The target is a bacterial demethylmenaquinone methyltransferase.

Target sequence: MDIVLVIPEDSIILDLGTGHGLVLIKFASKISSEGHVTGIDVWKNRDQSNNSFKSKQQLLQEKNLENRSDLKTADMIELPFENKKYDFVTASMAIHNIKPKQNRYKALDEATRVLKTEGLLIILDTGNHKKEYLSYLIALGYRIKYAKTYGIIGWWTGPWMSSYAIIAEKNYDMIEKGYLIIWFNKSFFPSKIRTF

Starting nanobody, numbered sequentially along the chain: QVKLEESGGGSVQTGGSLRLTCAASGRTFSRYLMGWFRQAPGKEREFVSGIYRSGSPFGYADSVKGRFTISRDNAKNTVDLQMNSLKPEDTAIYYCAADRWFIVGKLGSTTSYWGQGTQVTVSS

Predicted starting complex, target first:
Amino acid sequence: MDIVLVIPEDSIILDLGTGHGLVLIKFASKISSEGHVTGIDVWKNRDQSNNSFKSKQQLLQEKNLENRSDLKTADMIELPFENKKYDFVTASMAIHNIKPKQNRYKALDEATRVLKTEGLLIILDTGNHKKEYLSYLIALGYRIKYAKTYGIIGWWTGPWMSSYAIIAEKNYDMIEKGYLIIWFNKSFFPSKIRTF
Amino acid sequence: QVKLEESGGGSVQTGGSLRLTCAASGRTFSRYLMGWFRQAPGKEREFVSGIYRSGSPFGYADSVKGRFTISRDNAKNTVDLQMNSLKPEDTAIYYCAADRWFIVGKLGSTTSYWGQGTQVTVSS
Repeated sequence: MDIVLVIPEDSIILDLGTGHGLVLIKFASKISSEGHVTGIDVWKNRDQSNNSFKSKQQLLQEKNLENRSDLKTADMIELPFENKKYDFVTASMAIHNIKPKQNRYKALDEATRVLKTEGLLIILDTGNHKKEYLSYLIALGYRIKYAKTYGIIGWWTGPWMSSYAIIAEKNYDMIEKGYLIIWFNKSFFPSKIRTF
Repeated sequence: QVKLEESGGGSVQTGGSLRLTCAASGRTFSRYLMGWFRQAPGKEREFVSGIYRSGSPFGYADSVKGRFTISRDNAKNTVDLQMNSLKPEDTAIYYCAADRWFIVGKLGSTTSYWGQGTQVTVSS
């Protein structure tokens, strides 16, 4: 039996590498007008014509979702959003193509930065990077809520096929503990000076 | 922090009804999704029903659809589960849970707040 994620109807959501907008549309259809879903992409696939961005905007209008969703052009390794803005950050088929490895880590760092404490990072992807991402997220202080490798079963918000899913919760103390770990590992001065 | 306490459990014959109440203490009750889970002897804890902060149900397990009704009262900080047409298969410890989101179907999270549970026994 697979699981289903249930989110509050007033959730604020960021979809990284939104592409065809399937995840964005699914979440926008599940939230109320008090919530919002932002989808971002750089729009550099084979249909990177002006039509790709505009067609996704038109689809949102046709489904009457534009009052609770929008699209932006942005690179996920440098997000144009403030810290702790989103309840949920999703990445469906988005991170596996980022090269080199350090840029994948930058994308995870940015996702973490814009995610609220106790918010969820949700990764649905293919390839061999599941253990890499789990190790990195655990080192950042995330609590792993769910991690499963799938054959041909894909879903969360729709009928996707995915190699694996990760759901990780940002610990409310994570950033402070992360700073403590970094300071202790690199220097004995700043950790002694900082009040906790 | 939220503290949850279930009441209303007991023994009833097949076809009977029970109403479970989950009372929450804490000034952030209205910020949580609320749910009922159950655990039968020798089985994993399973999702029964859940309810949004607004009071709209977000789901029922297939085994209880049409028989169980979830409701909440944010002013009283309570969540109720009305259980009708009870069957022996409904025998379990019923737990109230609170979280800012749920992963339903299978219990895999340790961050939800849980009550201590209340026993429901349905005799044939």

All structures and binding outcomes here are computed predictions, and none has been measured in an experiment.

## Variant 1: Ser54Gln and Trp101Ile

In the starting nanobody, Ser54 of CDR2 hydrogen-bonds to target Glu9, while Trp101 of CDR3 lies against target Leu5, Phe88, Glu118, Gly119, Leu120 and Glu169. Together, Ser54Gln and Trp101Ile are predicted to be neutral, so the starting design remains the parent sequence.

Gln54 loses the hydrogen bond and only grazes target Asp10 and Glu34. Ile101 settles among the target's hydrophobic Leu5, Ile7, Phe88, Leu120 and Ile167. Salt bridges also appear, from binder Arg31 to target Glu118 and from binder Asp99 to target Lys145, so gains and losses may cancel.

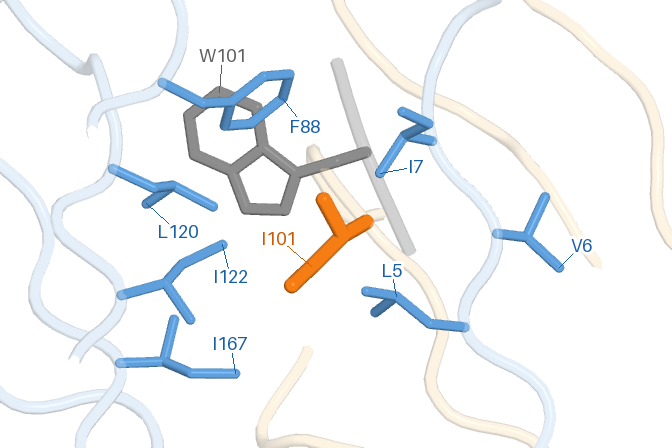
Trp101Ile, with the old side chain in gray, the new one in orange, and target residues including Leu5, Phe88 and Leu120 in blue. Throughout, dashed lines are the polar contacts of just the one model drawn; some don't hold up in repeat predictions, and the text doesn't count them.

## Variant 2: Tyr52Arg and Lys106Leu

Tyr52Arg replaces a CDR2 ring that rests on target Glu9, and Lys106Leu changes a CDR3 residue with no stable contact. Predicted affinity falls, and neither mutation is kept.

Arg52 still touches Glu9 and adds a hydrogen bond to the backbone of target Ile7, while Leu106 reaches target Ile3 and Tyr146. However, binder Val104 stops packing against target Val4, and binder Asp99 comes close to target Glu169. The lost packing and the repulsion between carboxylates may outweigh the new contacts.

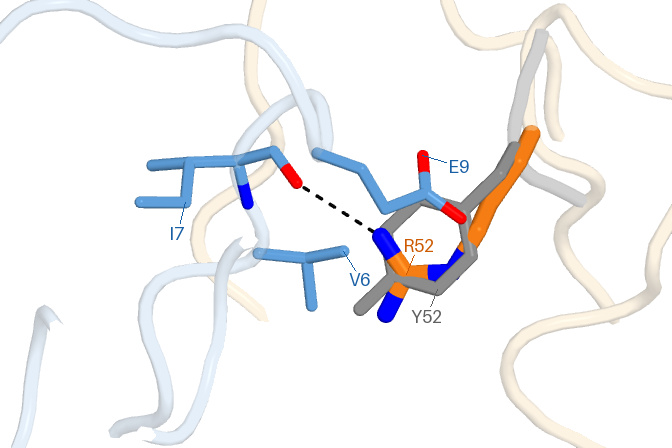
Tyr52Arg beside target Val6, Ile7 and Glu9.

## Variant 3: Phe58Leu and Ile103Arg

Phe58 in CDR2 sits against target Val6, and Ile103 in CDR3 against target Ile3. The combination of Phe58Leu and Ile103Arg is strongly disfavored by the calculation, and the parent sequence stands.

The nanobody can no longer be placed reliably, so there are no new contacts to interpret. Shrinking one hydrophobic side chain while putting a charge in place of another plausibly undermines the packing, though the two effects cannot be separated.

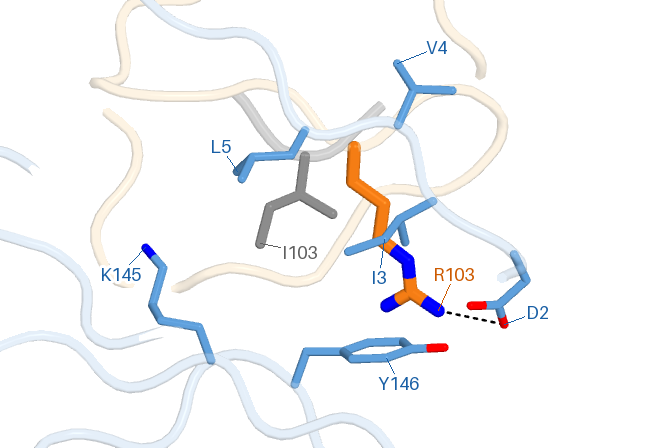
Ile103Arg with target residues including Ile3, Leu5, Lys145 and Tyr146.

## Variant 4: Trp101Arg and Thr111Lys

Trp101Arg replaces the indole on the target patch around Leu5, Phe88 and Leu120. It comes with Thr111Lys, at a CDR3 position that has no persistent contact in the parent. The pair is predicted to be deleterious and is dropped.

No dependable binding geometry emerges. Although target Glu118 and Glu169 border the patch, much of it is nonpolar, and the cost of burying an arginine there is one possible explanation.

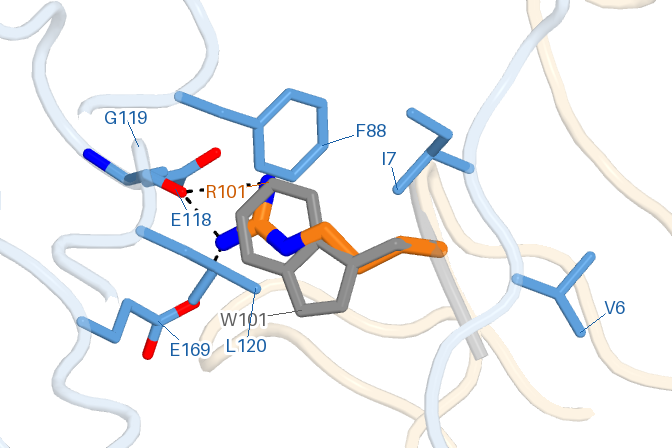
Trp101Arg with target residues including Phe88, Glu118, Leu120 and Glu169.

## Variant 5: Leu33Asp and Thr111Asp

Leu33Asp changes a CDR1 side chain that contacts target Val6 and Pro8, and Thr111Asp changes the unengaged CDR3 threonine. Predicted affinity falls sharply, leaving the parent sequence in place.

The position of the nanobody is again uncertain. Aspartate is a poor partner for valine and proline, since it sheds water without gaining a polar contact. That makes position 33 a natural suspect, but Asp111 may also contribute.

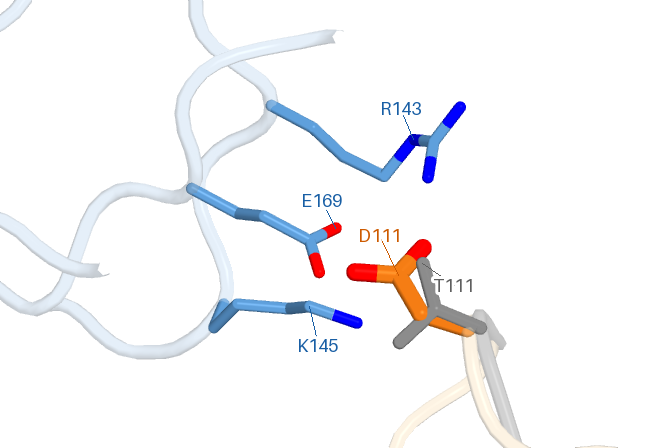
Thr111Asp, laid onto the parent's pose, with target Arg143, Lys145 and Glu169.

## Variant 6: Arg53Ile and Ile103Val

Arg53 in CDR2 lies along target Pro8 and forms a salt bridge with target Asp10, while binder Ile103 contacts target Ile3. The calculation disfavors Arg53Ile with Ile103Val, and both are discarded.

Ile53 keeps the proline contact but cannot pair with Asp10, and the shorter Val103 only brushes target Ile3 and Val4. Binder Tyr52 picks up target Val6, apparently too little compensation. Either the missing salt bridge or the looser packing could account for the result.

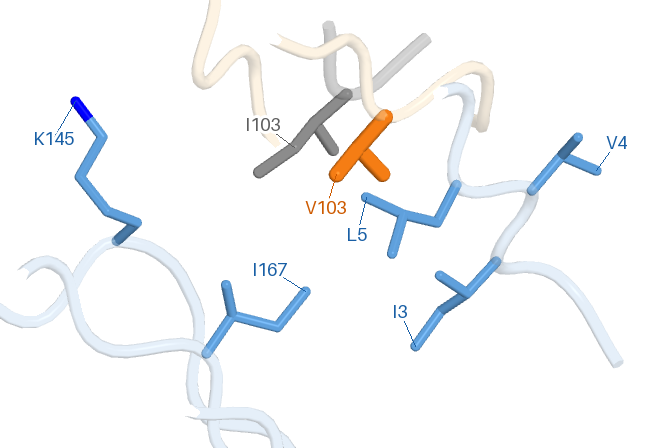
Ile103Val with target Ile3, Val4, Leu5, Lys145 and Ile167.

## Variant 7: Trp101Tyr

Trp101Tyr alone changes the CDR3 ring that spans the target's Leu5, Phe88 and Leu120 patch and the neighboring glutamates. Predicted affinity rises, and this variant becomes the parent sequence.

Tyr101 packs against target Leu5, Leu120 and Lys145 and hydrogen-bonds to target Glu169. A phenol seems well suited to a hydrophobic patch with a charged rim, since the ring covers nonpolar surface while the hydroxyl meets the carboxylate. The gain comes even though binder Val104 loses its packing against target Val4.

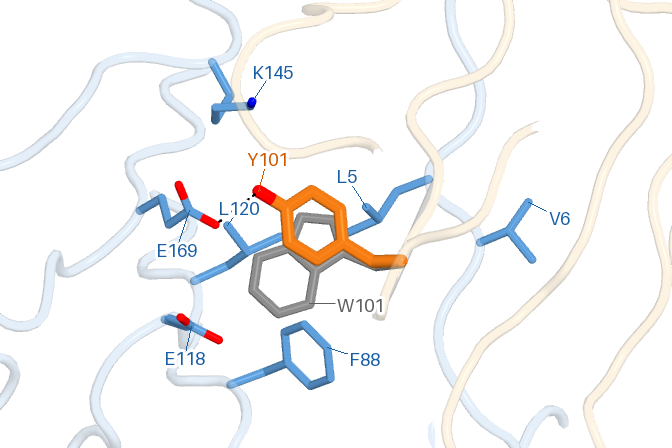
Trp101Tyr with target residues including Leu5, Leu120, Lys145 and Glu169.

## Variant 8: Lys106Pro

In the new parent, Lys106 of CDR3 makes only glancing contact with target Ile3. Lys106Pro leaves predicted affinity essentially unchanged and is not adopted.

Pro106 skims target Met1 and Asp2. Binder Thr111 loses the packing against target Arg143 and the hydrogen bond to target Lys145 that it has in this parent. Neither those contacts nor the lysine at 106 appears to matter much.

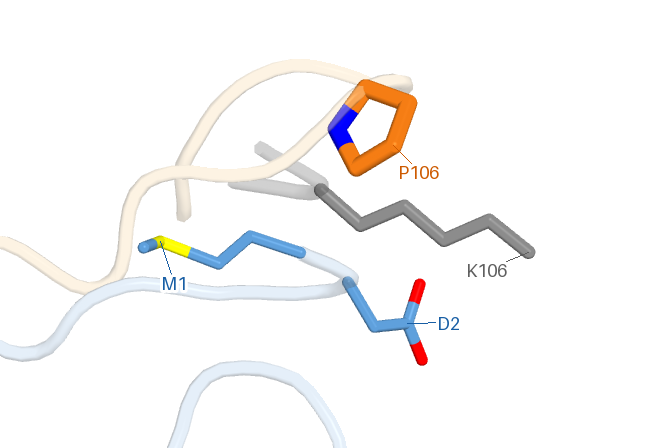
Lys106Pro, with the parent laid onto the new pose, near target Met1 and Asp2.

## Variant 9: Tyr101Leu and Val104Leu

Tyr101Leu removes the phenol that touches target Leu5, Leu120 and Lys145 and bonds to Glu169. Val104Leu enlarges a CDR3 residue whose backbone hydrogen-bonds to that of target Val4. The pair is predicted to be neutral, so the parent keeps Tyr101 and Val104.

The nanobody shifts on the target. Leu101 contacts target Ile7, Phe88 and Leu120, and Leu104 keeps the backbone bond while reaching target Val6. Binder Ile103 gains target Leu5 and Tyr146, and binder Asp99 pairs with target Lys145, while binder Thr111 stops packing against target Arg143. This rearrangement may make up for the tyrosine's hydrogen bond.

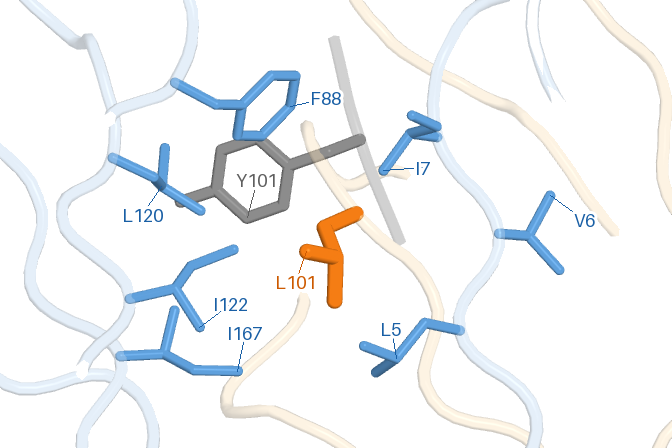
Tyr101Leu with target residues including Ile7, Phe88 and Leu120.

## Variant 10: Arg53Lys

Arg53Lys conserves the charge of the CDR2 residue that meets target Pro8 and Asp10. The calculation neither favors nor disfavors it, and arginine stays.

Lys53 preserves the salt bridge to Asp10 but gives up the proline contact, and binder Thr111 loses its packing against target Arg143. This suggests that the positive charge matters more here than the shape of the side chain carrying it.

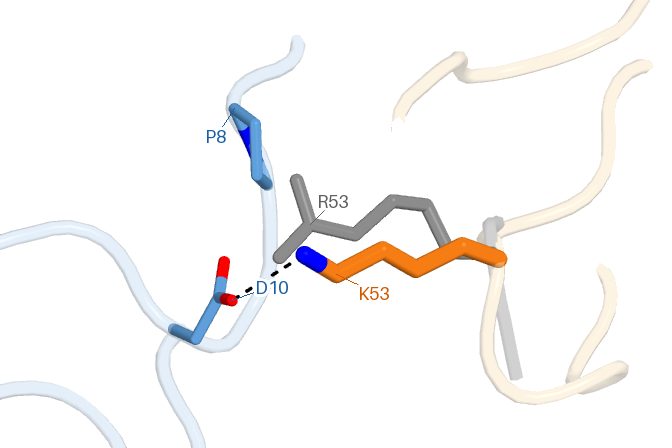
Arg53Lys beside target Pro8 and Asp10.

## Variant 11: Tyr101Asp and Ile103Thr

Tyr101Asp and Ile103Thr both lie in CDR3, where the tyrosine engages target Leu5, Leu120, Lys145 and Glu169, and the isoleucine rests on target Ile3. They are predicted to be severely deleterious and are not carried forward.

The calculation finds no trustworthy arrangement of the complex. Both mutations remove hydrophobic surface, and Asp101 would also bring a negative charge near Glu169. Either effect could plausibly unseat the loop.

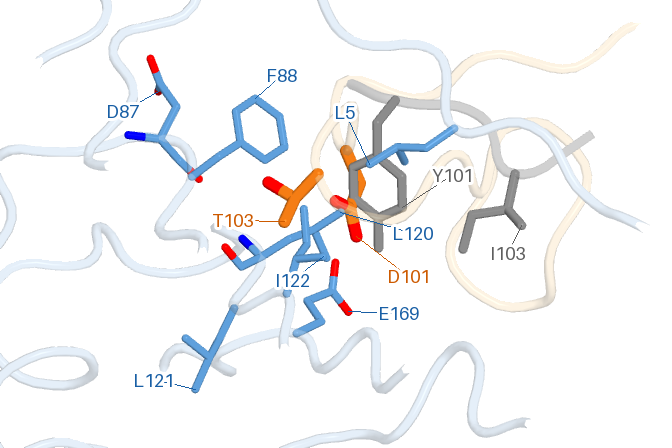
The Tyr101Asp and Ile103Thr variant, laid onto the parent's pose, with target residues including Leu5, Phe88, Leu120 and Glu169.

## Variant 12: Thr28Gly and Phe58Trp

Thr28Gly removes a CDR1 side chain with no lasting target contact, and Phe58Trp enlarges the CDR2 ring on target Val6. The calculation favors this variant, and both mutations join Tyr101 in the parent sequence.

Trp58 stays on Val6, and Gly28 remains unengaged. Binder Tyr101 adds packing against target Glu169, while binder Thr111 lets go of target Arg143 and Lys145. The broader indole may cover the valine better, but glycine could also alter the conformation of CDR1, so neither mutation can take the credit alone.

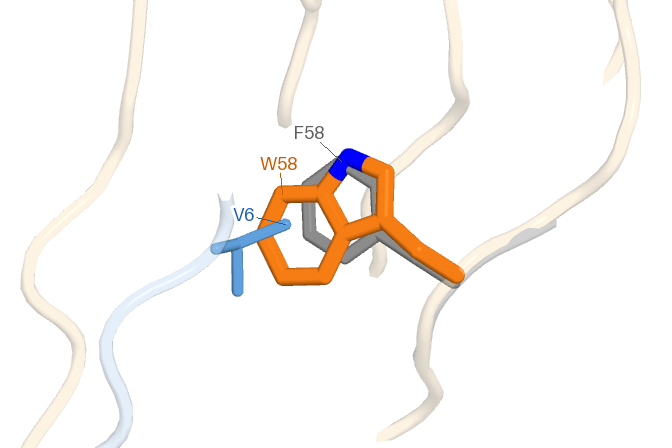
Phe58Trp beside target Val6.

## Variant 13: Phe102Val

Phe102 in CDR3 engages the target through a main-chain hydrogen bond with the backbone of Val6. With Phe102Val, predicted affinity falls steeply, so phenylalanine is retained.

Val102 makes the same backbone bond, and the only contact lost is the packing of binder Tyr101 against target Glu169. The contacts do not explain so large an effect. Perhaps the aromatic ring helps hold CDR3 in shape.

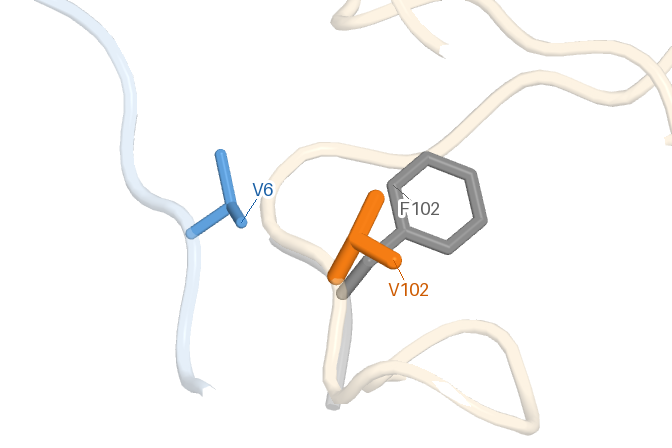
Phe102Val beside target Val6.

## Variant 14: Gly105Val

Gly105Val adds a branched side chain where CDR3 lightly touches target Asp2 and Ile3. The mutation is predicted to be deleterious, and the parent keeps its glycine.

Val105 makes only a marginal contact with target Tyr146. The loop may need glycine's small size or backbone freedom as it leaves the target strand, although these faint contacts cannot establish that.

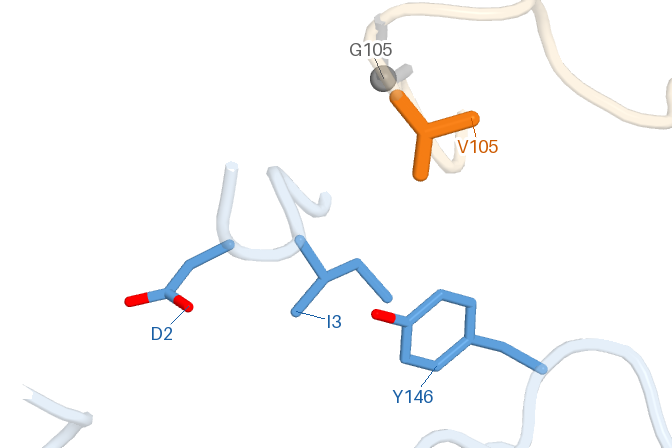
Gly105Val with target Asp2, Ile3 and Tyr146.

## Variant 15: Tyr52His and Gly108Glu

Tyr52His changes the CDR2 ring lying on target Glu9, and Gly108Glu alters a CDR3 position with no regular target partner. Together they are predicted to be beneficial, and both enter the parent sequence.

His52 still lies on Glu9, Glu108 finds no steady partner, and binder Tyr101 loses its packing against target Glu169. Nothing in these contacts accounts for the gain. An imidazole may suit the acidic neighbor, or Glu108 may act indirectly through the loop.

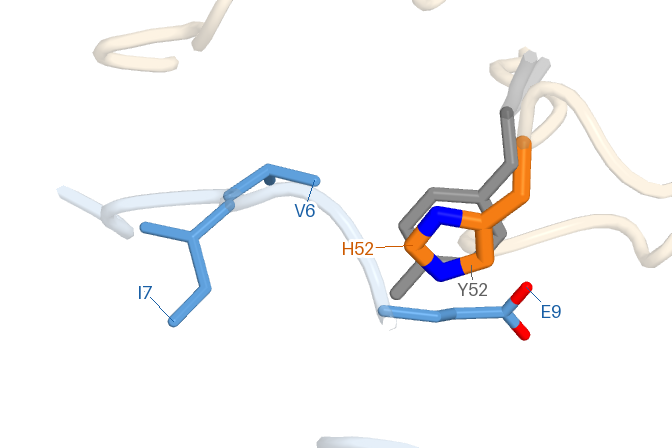
Tyr52His beside target Val6, Ile7 and Glu9.

## What the predictions favor

The best design is variant 15, which carries Thr28Gly, Tyr52His, Phe58Trp, Trp101Tyr and Gly108Glu. Its predicted affinity is far above that of the starting nanobody, and its interface is modelled with confidence.

Final sequence: QVKLEESGGGSVQTGGSLRLTCAASGRGFSRYLMGWFRQAPGKEREFVSGIHRSGSPWGYADSVKGRFTISRDNAKNTVDLQMNSLKPEDTAIYYCAADRYFIVGKLESTTSYWGQGTQVTVSS

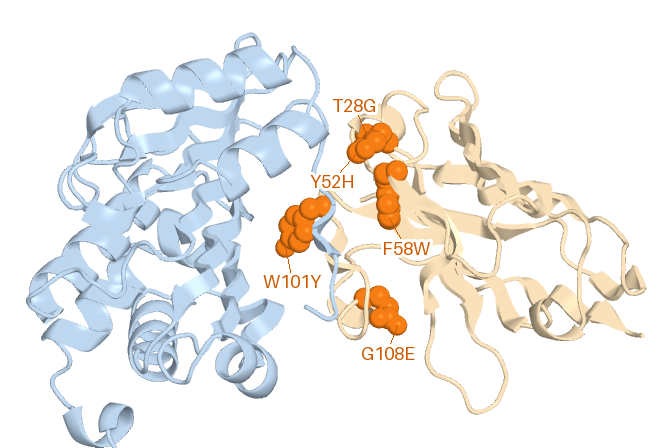
The final complex, with the target in pale blue, the nanobody in pale orange, and side chains that differ from the start as orange spheres.

The predictions favor a binder whose CDR3 pairs with the target strand from Val4 to Val6, through the backbones of binder Phe102 and Val104. Hydrophobic side chains surround that pairing: binder Leu33 on target Val6, Ile7 and Pro8, a large aromatic at binder position 58 on target Val6, and binder Ile103 on target Ile3 and Ile167. Binder Thr110 adds packing against target Lys145.

At binder position 101, the calculation prefers an uncharged, largely hydrophobic side chain. Tyrosine, which also bonds to target Glu169, is the only substitution predicted to help on its own, while isoleucine and leucine are tolerated alongside other mutations. Facing the target's acidic Glu9 and Asp10, the favored CDR2 has a ring at 52, a hydrogen-bonding serine at 54, and a positive charge at 53, where arginine and lysine serve about equally.

The predictions argue against valine in place of binder Phe102 or Gly105, however modest their side-chain contacts look. They also discourage charges at binder positions 33, 101 and 103, and smaller side chains at 58 and 103, although that evidence comes entirely from paired mutations.